Student: The target is an N-acetyltransferase from Bifidobacteriaceae: MTEYTYRIAGEHDLRAITDIYNAAVIAGGSSADLSPRTLEQRKVWVESHQDPYAVFVVEAADDDGNPQAVGFGALSVFYDRAGYDGVTDLAYYVDPAWQGKGVGTYTLTKLLEECRKRNMRKACGIIFADNAGSIALMRRFGFTQFGLMPAAATDSTGTMRDMSYWYLDL

The starting nanobody is: EVQLVESGGGLVQPGGSLTLSCAASGFTVSSYVMAWYRQAPGKKRELVAAILIKGSTYYMDSVKGRFTISRDNAKNSVYLQMNSLRAEDTAVYYCARAVKDKPGSLSWGQGTLVTVSS

Structure prediction before any mutation:
């Protein structure tokens, strides 16, 4: 039985976060980054999350019973203007080897719990419109689509994709 | 039909070298992001190296300077040159292709076993 846990990301998690993110970049369809990021670029990104914003690591046991990172999630600044305080841009990434095993659902559940604990006003998802898995999660968790930008961005595979914009009132 | 066939795995001593090959059919390797993953016993499958459509490459930190990914468009093949092999490189190695119309999905080969042992 696979049980997931989550915790605040620390310095010792930077390698795992970078590896999970870069695997998502290589697989395509979940990030508008065109190439993998360096450990230092991801360090800067993680460290830019100041309270009430945060980065979390999601873990599952490996075959030896030791914890391993299988995903990560974040509450990021939506837009850098003080009037947007309390609006968070959600990010979540699942190691490709763990897709379809409930990591995305678990992560989003915990991100929304953290949003409420931190008194966020709104959570947003900015998701490629053809990412059926993430779109299904938005609908399942009661997010409302508020935008579609046709031909908004490419990913590492060279595919130009539409971008959908979603929110949830908290 | 999309097929990825890995070859070149085997038993090698620490410090040795090995070249893995991935023969592709049903698509043109230069039109896709191609990658090598590996899975050690009891561990999750992890990204080792990738070659992007425009030819730039990525390597996990523990293999930088030791492994080289390349492609040969005329042979429709992708390679992983592995030098200075270590015991921790022991794994089944998988060739993978990104799937353009199914975000987050990869097409996989059957894998080739690399064992690094004295």
């Amino acid at each position: 039985m696979t049980e997931y846990t989550y915790r605040i990301a620390g310095e010792h998690d930077l390698r795992a976060i970078t590896d999970i993110y870069n695997a998502a970049v290589i697989a395509g369809g979940s990030s508008a980054d065109l190439s993998p990021r360096t450990l230092e670029q991801r360090k800067v990104w993680v460290e830019s999350h100041q309270d009430p914003y945060a980065v979390f690591v999601v873990e599952a046991a490996d075959d030896d019973g030791n914890p391993q990172a299988v995903g990560f999630g974040a509450l990021s600044v939506f837009y850098d203007r003080a009037g947007y305080d309390g609006v968070t841009d959600l990010a979540y990434y699942v190691d490709p080897a763990w897709q379809g095993k409930g990591v995305g659902t678990y992560t989003l559940t915990k991100l929304l719990e953290e949003c409420r604990k931190r008194n966020m006003r709104k959570a947003c998802g900015i998701i490629f419109a053809d990412n059926a898995g993430s779109i299904a999660l938005m609908r399942r968790f009661g997010f409302t689509q508020f935008g579609l930008m046709p031909a908004a961005a490419t990913d590492s595979t060279g595919t130009m994709r539409d971008m959908s914009y979603w929110y949830l009132d908290l | 039909e999309v097929q990825l066939v890995e070859s070149g795995g085997g038993l090698v001593q620490p410090g040795g070298s090995l070249t893995l090959s991935c023969a592709a059919s049903g698509f043109t390797v230069s039109s896709y992001v191609m990658a090598w993953y590996r899975q050690a016993p009891g561990k999750k499958r992890e990204l080792v190296a990738a070659i992007l459509i425009k030819g730039s490459t990525y390597y996990m930190d523990s293999v930088k300077g030791r492994f080289t990914i390349s492609r040969d468009n005329a042979k429709n093949s992708v390679y992983l040159q592995m030098n200075s092999l270590r015991a921790e490189d022991t794994a089944v190695y998988y060739c993978a292709r990104a799937v353009k119309d199914k975000p987050g999905s990869l097409s996989w080969g059957q894998g080739t076993l690399v064992t690094v042992s004295s």

Everything said here about structures and binding comes from computational prediction, not measurement.

Can G104E, in CDR3 with residues numbered sequentially along each chain, be regarded as beneficial for engaging the target?

Tutor: Yes, the predicted benefit is large. The binder's Gly104 makes a backbone-to-backbone hydrogen bond with target Gly28. Glutamate keeps it, while also resting against target Ser30 and hydrogen bonding to target Asn131. The gain probably comes from reaching polar neighbours that glycine, with no side chain, cannot. This variant becomes the parent.

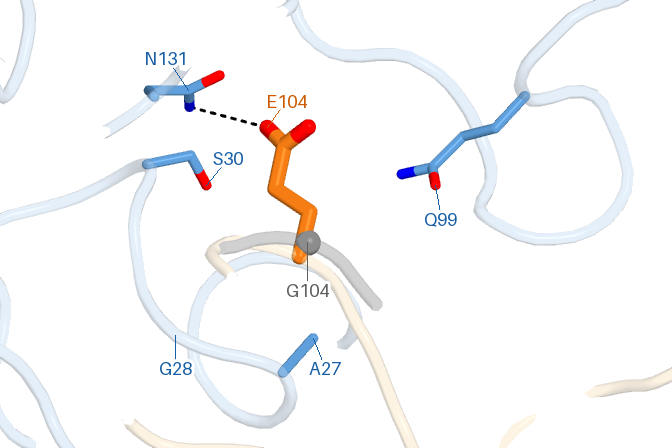
G104E with target Gly28, Ser30 and Asn131, the old residue in gray, the new one in orange and the target's residues in blue. These views use one predicted model apiece and draw its polar contacts as dashes; some don't hold up in repeat predictions, and the text doesn't count them.

Student: Does K54D, in CDR2, strengthen or weaken the complex?

Tutor: It is predicted to strengthen it. Neither lysine nor aspartate holds a steady contact with the target here, although elsewhere the binder's Ala98 gains packing against target Ala27. Swapping a positive charge for a negative one might help through longer-range electrostatics or loop shape, but the contacts do not settle the reason. K54D joins G104E in the parent.

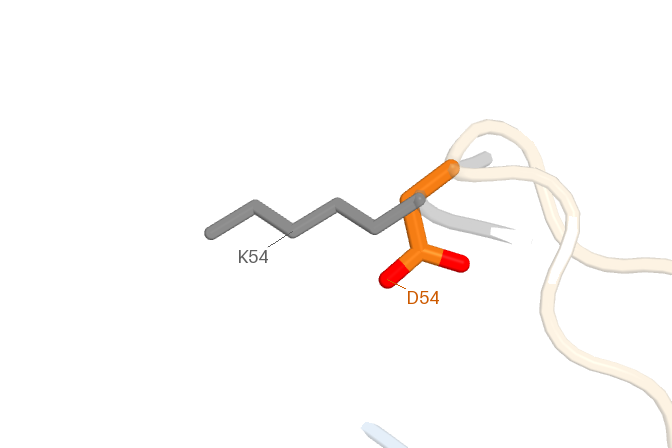
K54D, with no target residue near enough to be drawn.

Student: Should I expect K100L, in CDR3, to boost binding?

Tutor: No, expect a steep decline. In the parent, the backbone of Lys100 hydrogen bonds to target Arg161. With leucine, the nanobody cannot be placed reliably on the target, so there are no new contacts to compare. Leucine has the same backbone groups, so that bond alone does not explain the loss. The parent keeps lysine.

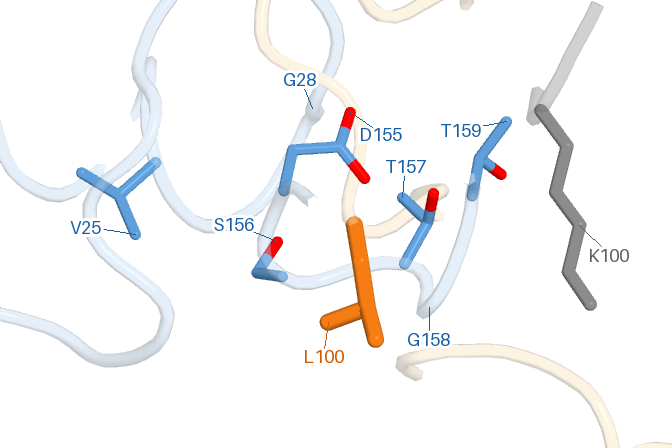
K100L laid onto the parent's pose, with target Gly28 and Asp155 through Thr159.

Student: Can P103A, also in CDR3, be counted as beneficial?

Tutor: No, it is predicted to be highly detrimental. The binder's Pro103 lies against target Gly29, Asp130 and Asn131, whereas alanine makes no lasting contact. Its neighbour Glu104 also loses its bond to target Gly28 and its packing against target Ser30. New backbone hydrogen bonds, from binder Val99 to target Ala27 and from binder Lys100 to target Thr159, do not compensate. Proline's ring probably both supplies packing and holds the loop in shape, and the parent retains it.

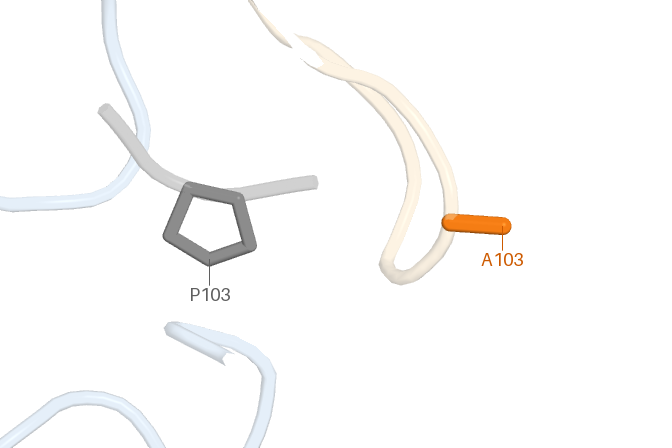
P103A with the parent laid onto the variant's pose and no target residue near enough to be drawn.

Student: Does L52F, in CDR2, make the complex stronger or weaker?

Tutor: Weaker, according to the prediction. The binder's Leu52 sits against target Ser35 and Pro36. Phenylalanine keeps those contacts and also reaches target Ile26 and Ser156, while binder Val33 and Lys100 gain packing against target Ser156 and Thr157, respectively. The added contacts do not explain the decline, though the rigid ring may fit less comfortably than leucine. The parent is unchanged.

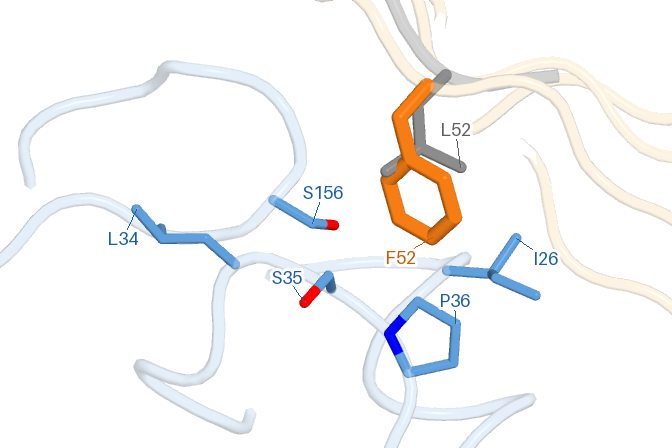
L52F with target Ile26, Ser35, Pro36 and Ser156.

Student: Should I expect a boost from V99L, in CDR3?

Tutor: Yes, a boost is predicted. The binder's Val99 only grazes target Ala27. The longer leucine also brushes target Thr157 and Arg161, while elsewhere binder Tyr58 loses a hydrogen bond to target Asn22. Leucine may fill the edge of the interface better or suit the loop's shape, but such light contacts give no firm explanation. The parent now carries G104E, K54D and V99L.

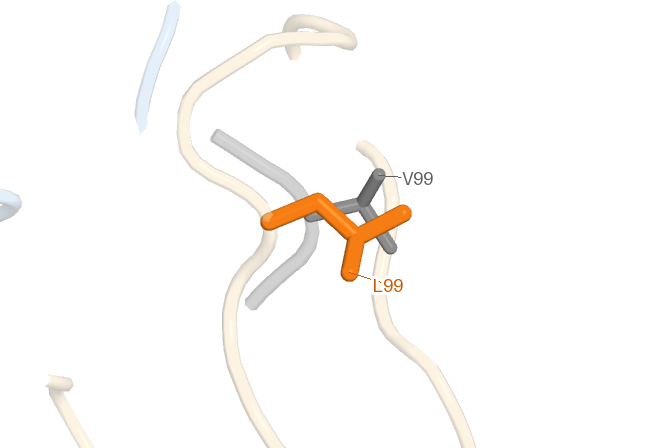
V99L, with no target residue near enough to be drawn.

Student: Can P103S, in CDR3, be regarded as helpful for engagement?

Tutor: No, it is computed to be very harmful. The parent's proline packs against target Gly29, Asp130 and Asn131, but the serine variant has no dependable binding position. Serine, like alanine, is more flexible and lacks the ring, which supports the inference that proline's shape matters here. Proline stays.

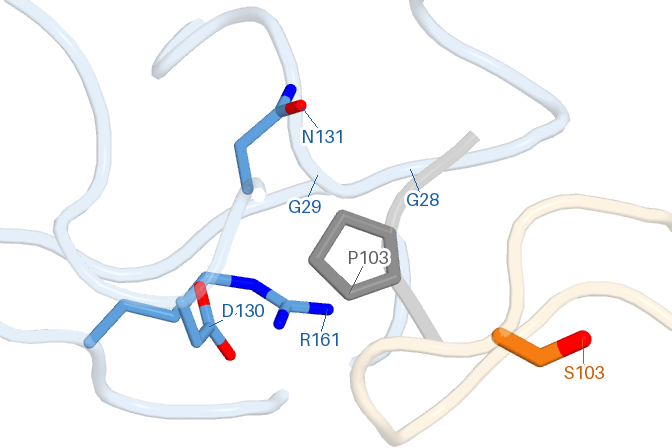
P103S laid onto the parent's pose, with target Gly29, Asp130 and Asn131.

Student: Does A98S, in CDR3, strengthen or weaken the complex?

Tutor: It weakens the modelled complex greatly. The binder's Ala98 sits snugly against target Ala27, whereas serine only skims target Ile26, Ala27 and Thr157. Binder Tyr58 regains its hydrogen bond to target Asn22, without rescuing the variant. A hydroxyl is costly to bury without a partner, so this nonpolar spot probably prefers a plain methyl group. The parent keeps alanine.

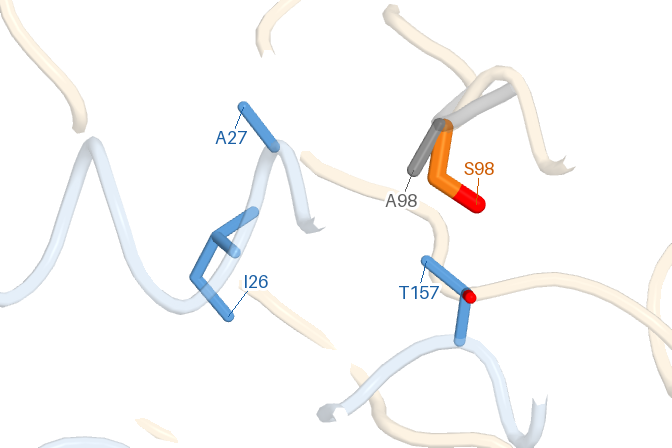
A98S with target Ile26, Ala27 and Thr157.

Student: Should I expect A35Y, in CDR1, to improve binding?

Tutor: No, expect a large drop. The binder's Ala35 makes only glancing contact with target Ile26, and with tyrosine no convincing arrangement of the complex emerges. A light contact need not mean there is spare room: the bulky ring may crowd the target or the nanobody's own side chains. The mutation is not kept.

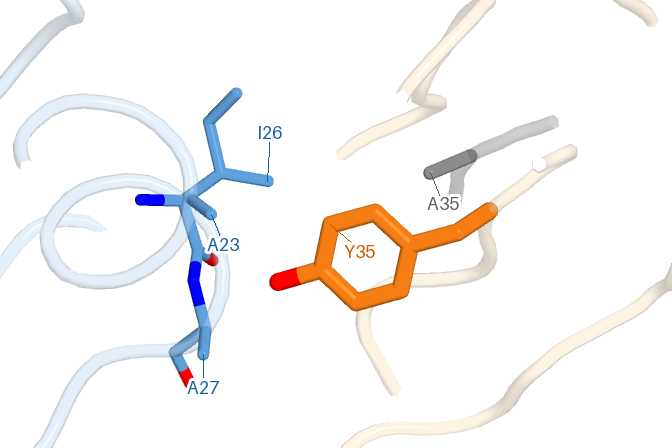
A35Y with target Ala23, Ile26 and Ala27.

Student: Can V33S, also in CDR1, be considered beneficial?

Tutor: No, it is predicted to be detrimental. The binder's Val33 rests on target Ile26, a pairing of branched hydrophobic side chains. Serine makes only faint contact with target Ile26 and Ser156. Binder Tyr58 picks up a hydrogen bond to target Asp19 and packing against target Ile26, but these apparently do not replace valine's nonpolar surface. Valine remains in the parent.

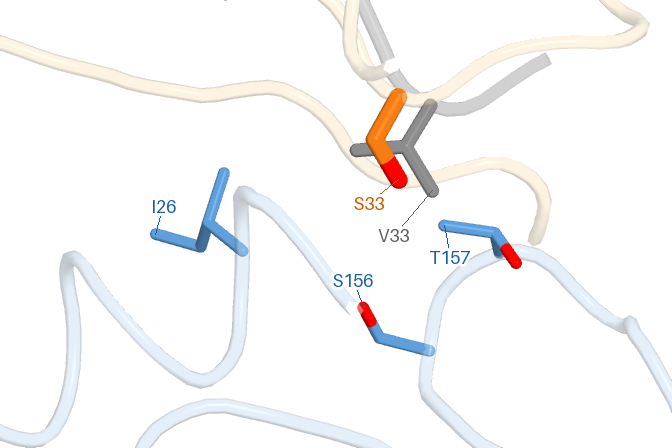
V33S with target Ile26, Ser156 and Thr157.

Student: Does E104R, in CDR3, strengthen the complex or weaken it?

Tutor: The prediction is that it weakens it. In the current parent, Glu104 has its backbone bond to target Gly28, packs against target Ser30 and hydrogen bonds to target Gln99 and Asn131. Arginine keeps all these partners, but bonds to Gln99 through its backbone instead of its side chain. With contacts so similar, the reason is uncertain, though the shorter, hydrogen-bond-accepting glutamate may suit these target amides better. Glutamate stays.

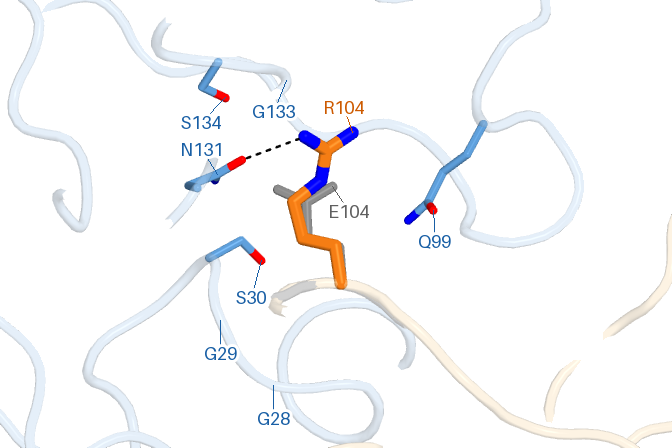
E104R with target Gly28, Ser30, Gln99 and Asn131.

Student: Should I expect I53Q, in CDR2, to boost binding?

Tutor: No, expect a sharp decline. The binder's Ile53 leans on target Thr157, while the glutamine variant finds no well-defined position on the target. Threonine offers a methyl group for nonpolar packing, which a branched hydrocarbon probably uses better than a flexible, polar amide. The parent keeps isoleucine.

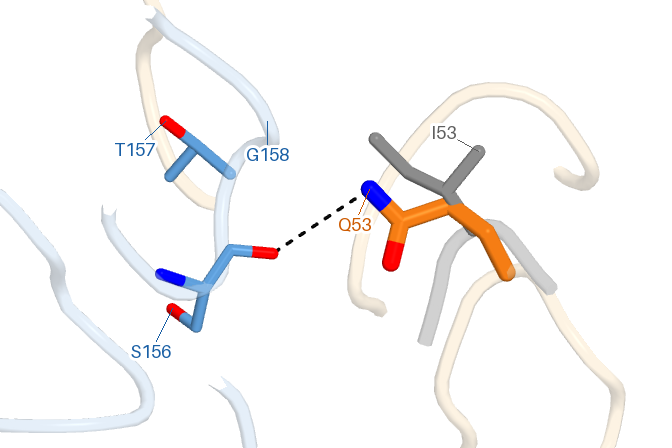
I53Q with target Ser156, Thr157 and Gly158.

Student: Can L52Y, in CDR2, be regarded as beneficial for engagement?

Tutor: No, the predicted harm is large. The parent's Leu52 covers target Ser35 and Pro36, but with tyrosine the placement is too uncertain to read contacts from. As with phenylalanine, an aromatic ring may fit poorly, and the added hydroxyl could bring further crowding or an unpaired polar group. Leucine is retained.

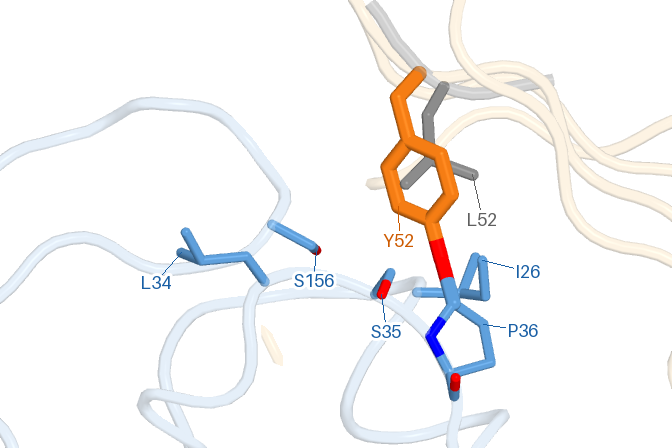
L52Y with target Ile26, Ser35, Pro36 and Ser156.

Student: Does K100N, in CDR3, strengthen or weaken the complex?

Tutor: It is predicted to weaken it severely. The parent's Lys100 bonds through its backbone to target Arg161, whereas asparagine yields no trustworthy model of the complex. Both a nonpolar and a polar replacement fare badly, so lysine's charge or length may matter, perhaps through attraction to nearby target Asp155. No such salt bridge is seen, so that remains a guess. Lysine stays.

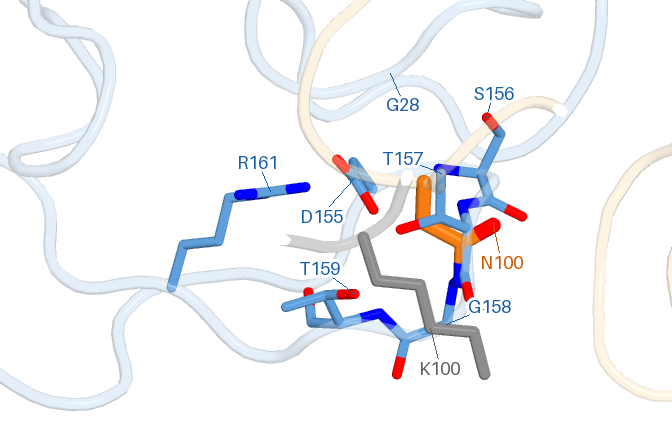
K100N laid onto the parent's pose, with target Asp155, Thr157, Thr159 and Arg161.

Student: Should I expect better binding from L52A, in CDR2?

Tutor: No, expect it to fall a long way. Where the binder's leucine packs against target Ser35 and Pro36, alanine hardly reaches target Leu34 and Ser35. Contacts shift elsewhere too. Binder Lys43 loses its salt bridge to target Asp62, and binder Leu47 and Ala50 lose packing against target Ala23 and Ile26, respectively. Binder Val33, Tyr58 and Leu106 gain contacts with target Ser156, Arg37 and Ile26, in that order, without making up the loss. Alanine seems too small and the aromatics too bulky, so the parent stands.

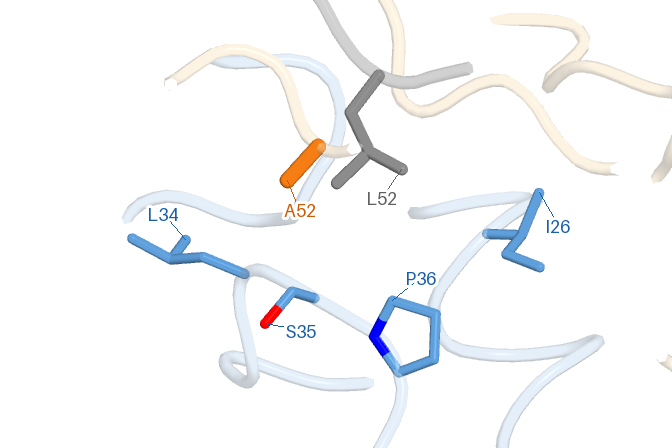
L52A with target Ile26, Leu34, Ser35 and Pro36.

Student: Which design comes out best overall?

Tutor: The one carrying K54D, V99L and G104E, which ranks far above the start in predicted binding and has a confidently modelled interface: EVQLVESGGGLVQPGGSLTLSCAASGFTVSSYVMAWYRQAPGKKRELVAAILIDGSTYYMDSVKGRFTISRDNAKNSVYLQMNSLRAEDTAVYYCARALKDKPESLSWGQGTLVTVSS

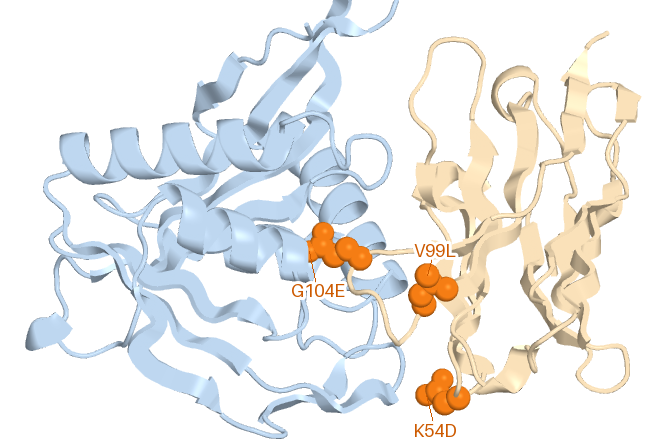
The whole final complex, with the target in pale blue, the binder in pale orange and the side chains from K54D, V99L and G104E as orange spheres.

Student: What does this target want from a binder?

Tutor: The predictions favor closely fitted nonpolar side chains over the target's helical Ala23, Ile26 and Ala27, supplied by binder Val33, Leu47, Ala50, Ala98 and Leu106. In CDR2 they favor aliphatic side chains, with Leu52 against target Ser35 and Pro36 and Ile53 against target Thr157. In CDR3 they favor lysine at 100, a rigid proline at 103 and a glutamate at 104 that hydrogen bonds to target Gln99 and Asn131. Binder Asp54 and Leu99 are also preferred, despite little or no direct contact.

Around this core, binder Tyr58 packs against target Asn22 and Pro36, and the nanobody's framework Lys43, Lys44 and Asp61 form modelled salt bridges with target Asp62, Asp95 and Arg15, respectively, though no variant tests these positions.

In the binder, the predictions disfavor polar replacements at 33, 53 and 98, tyrosine at 35, aromatics or alanine at 52, arginine or glycine at 104, and giving up Lys100 or Pro103. They reward a match in size and polarity more consistently than added contacts.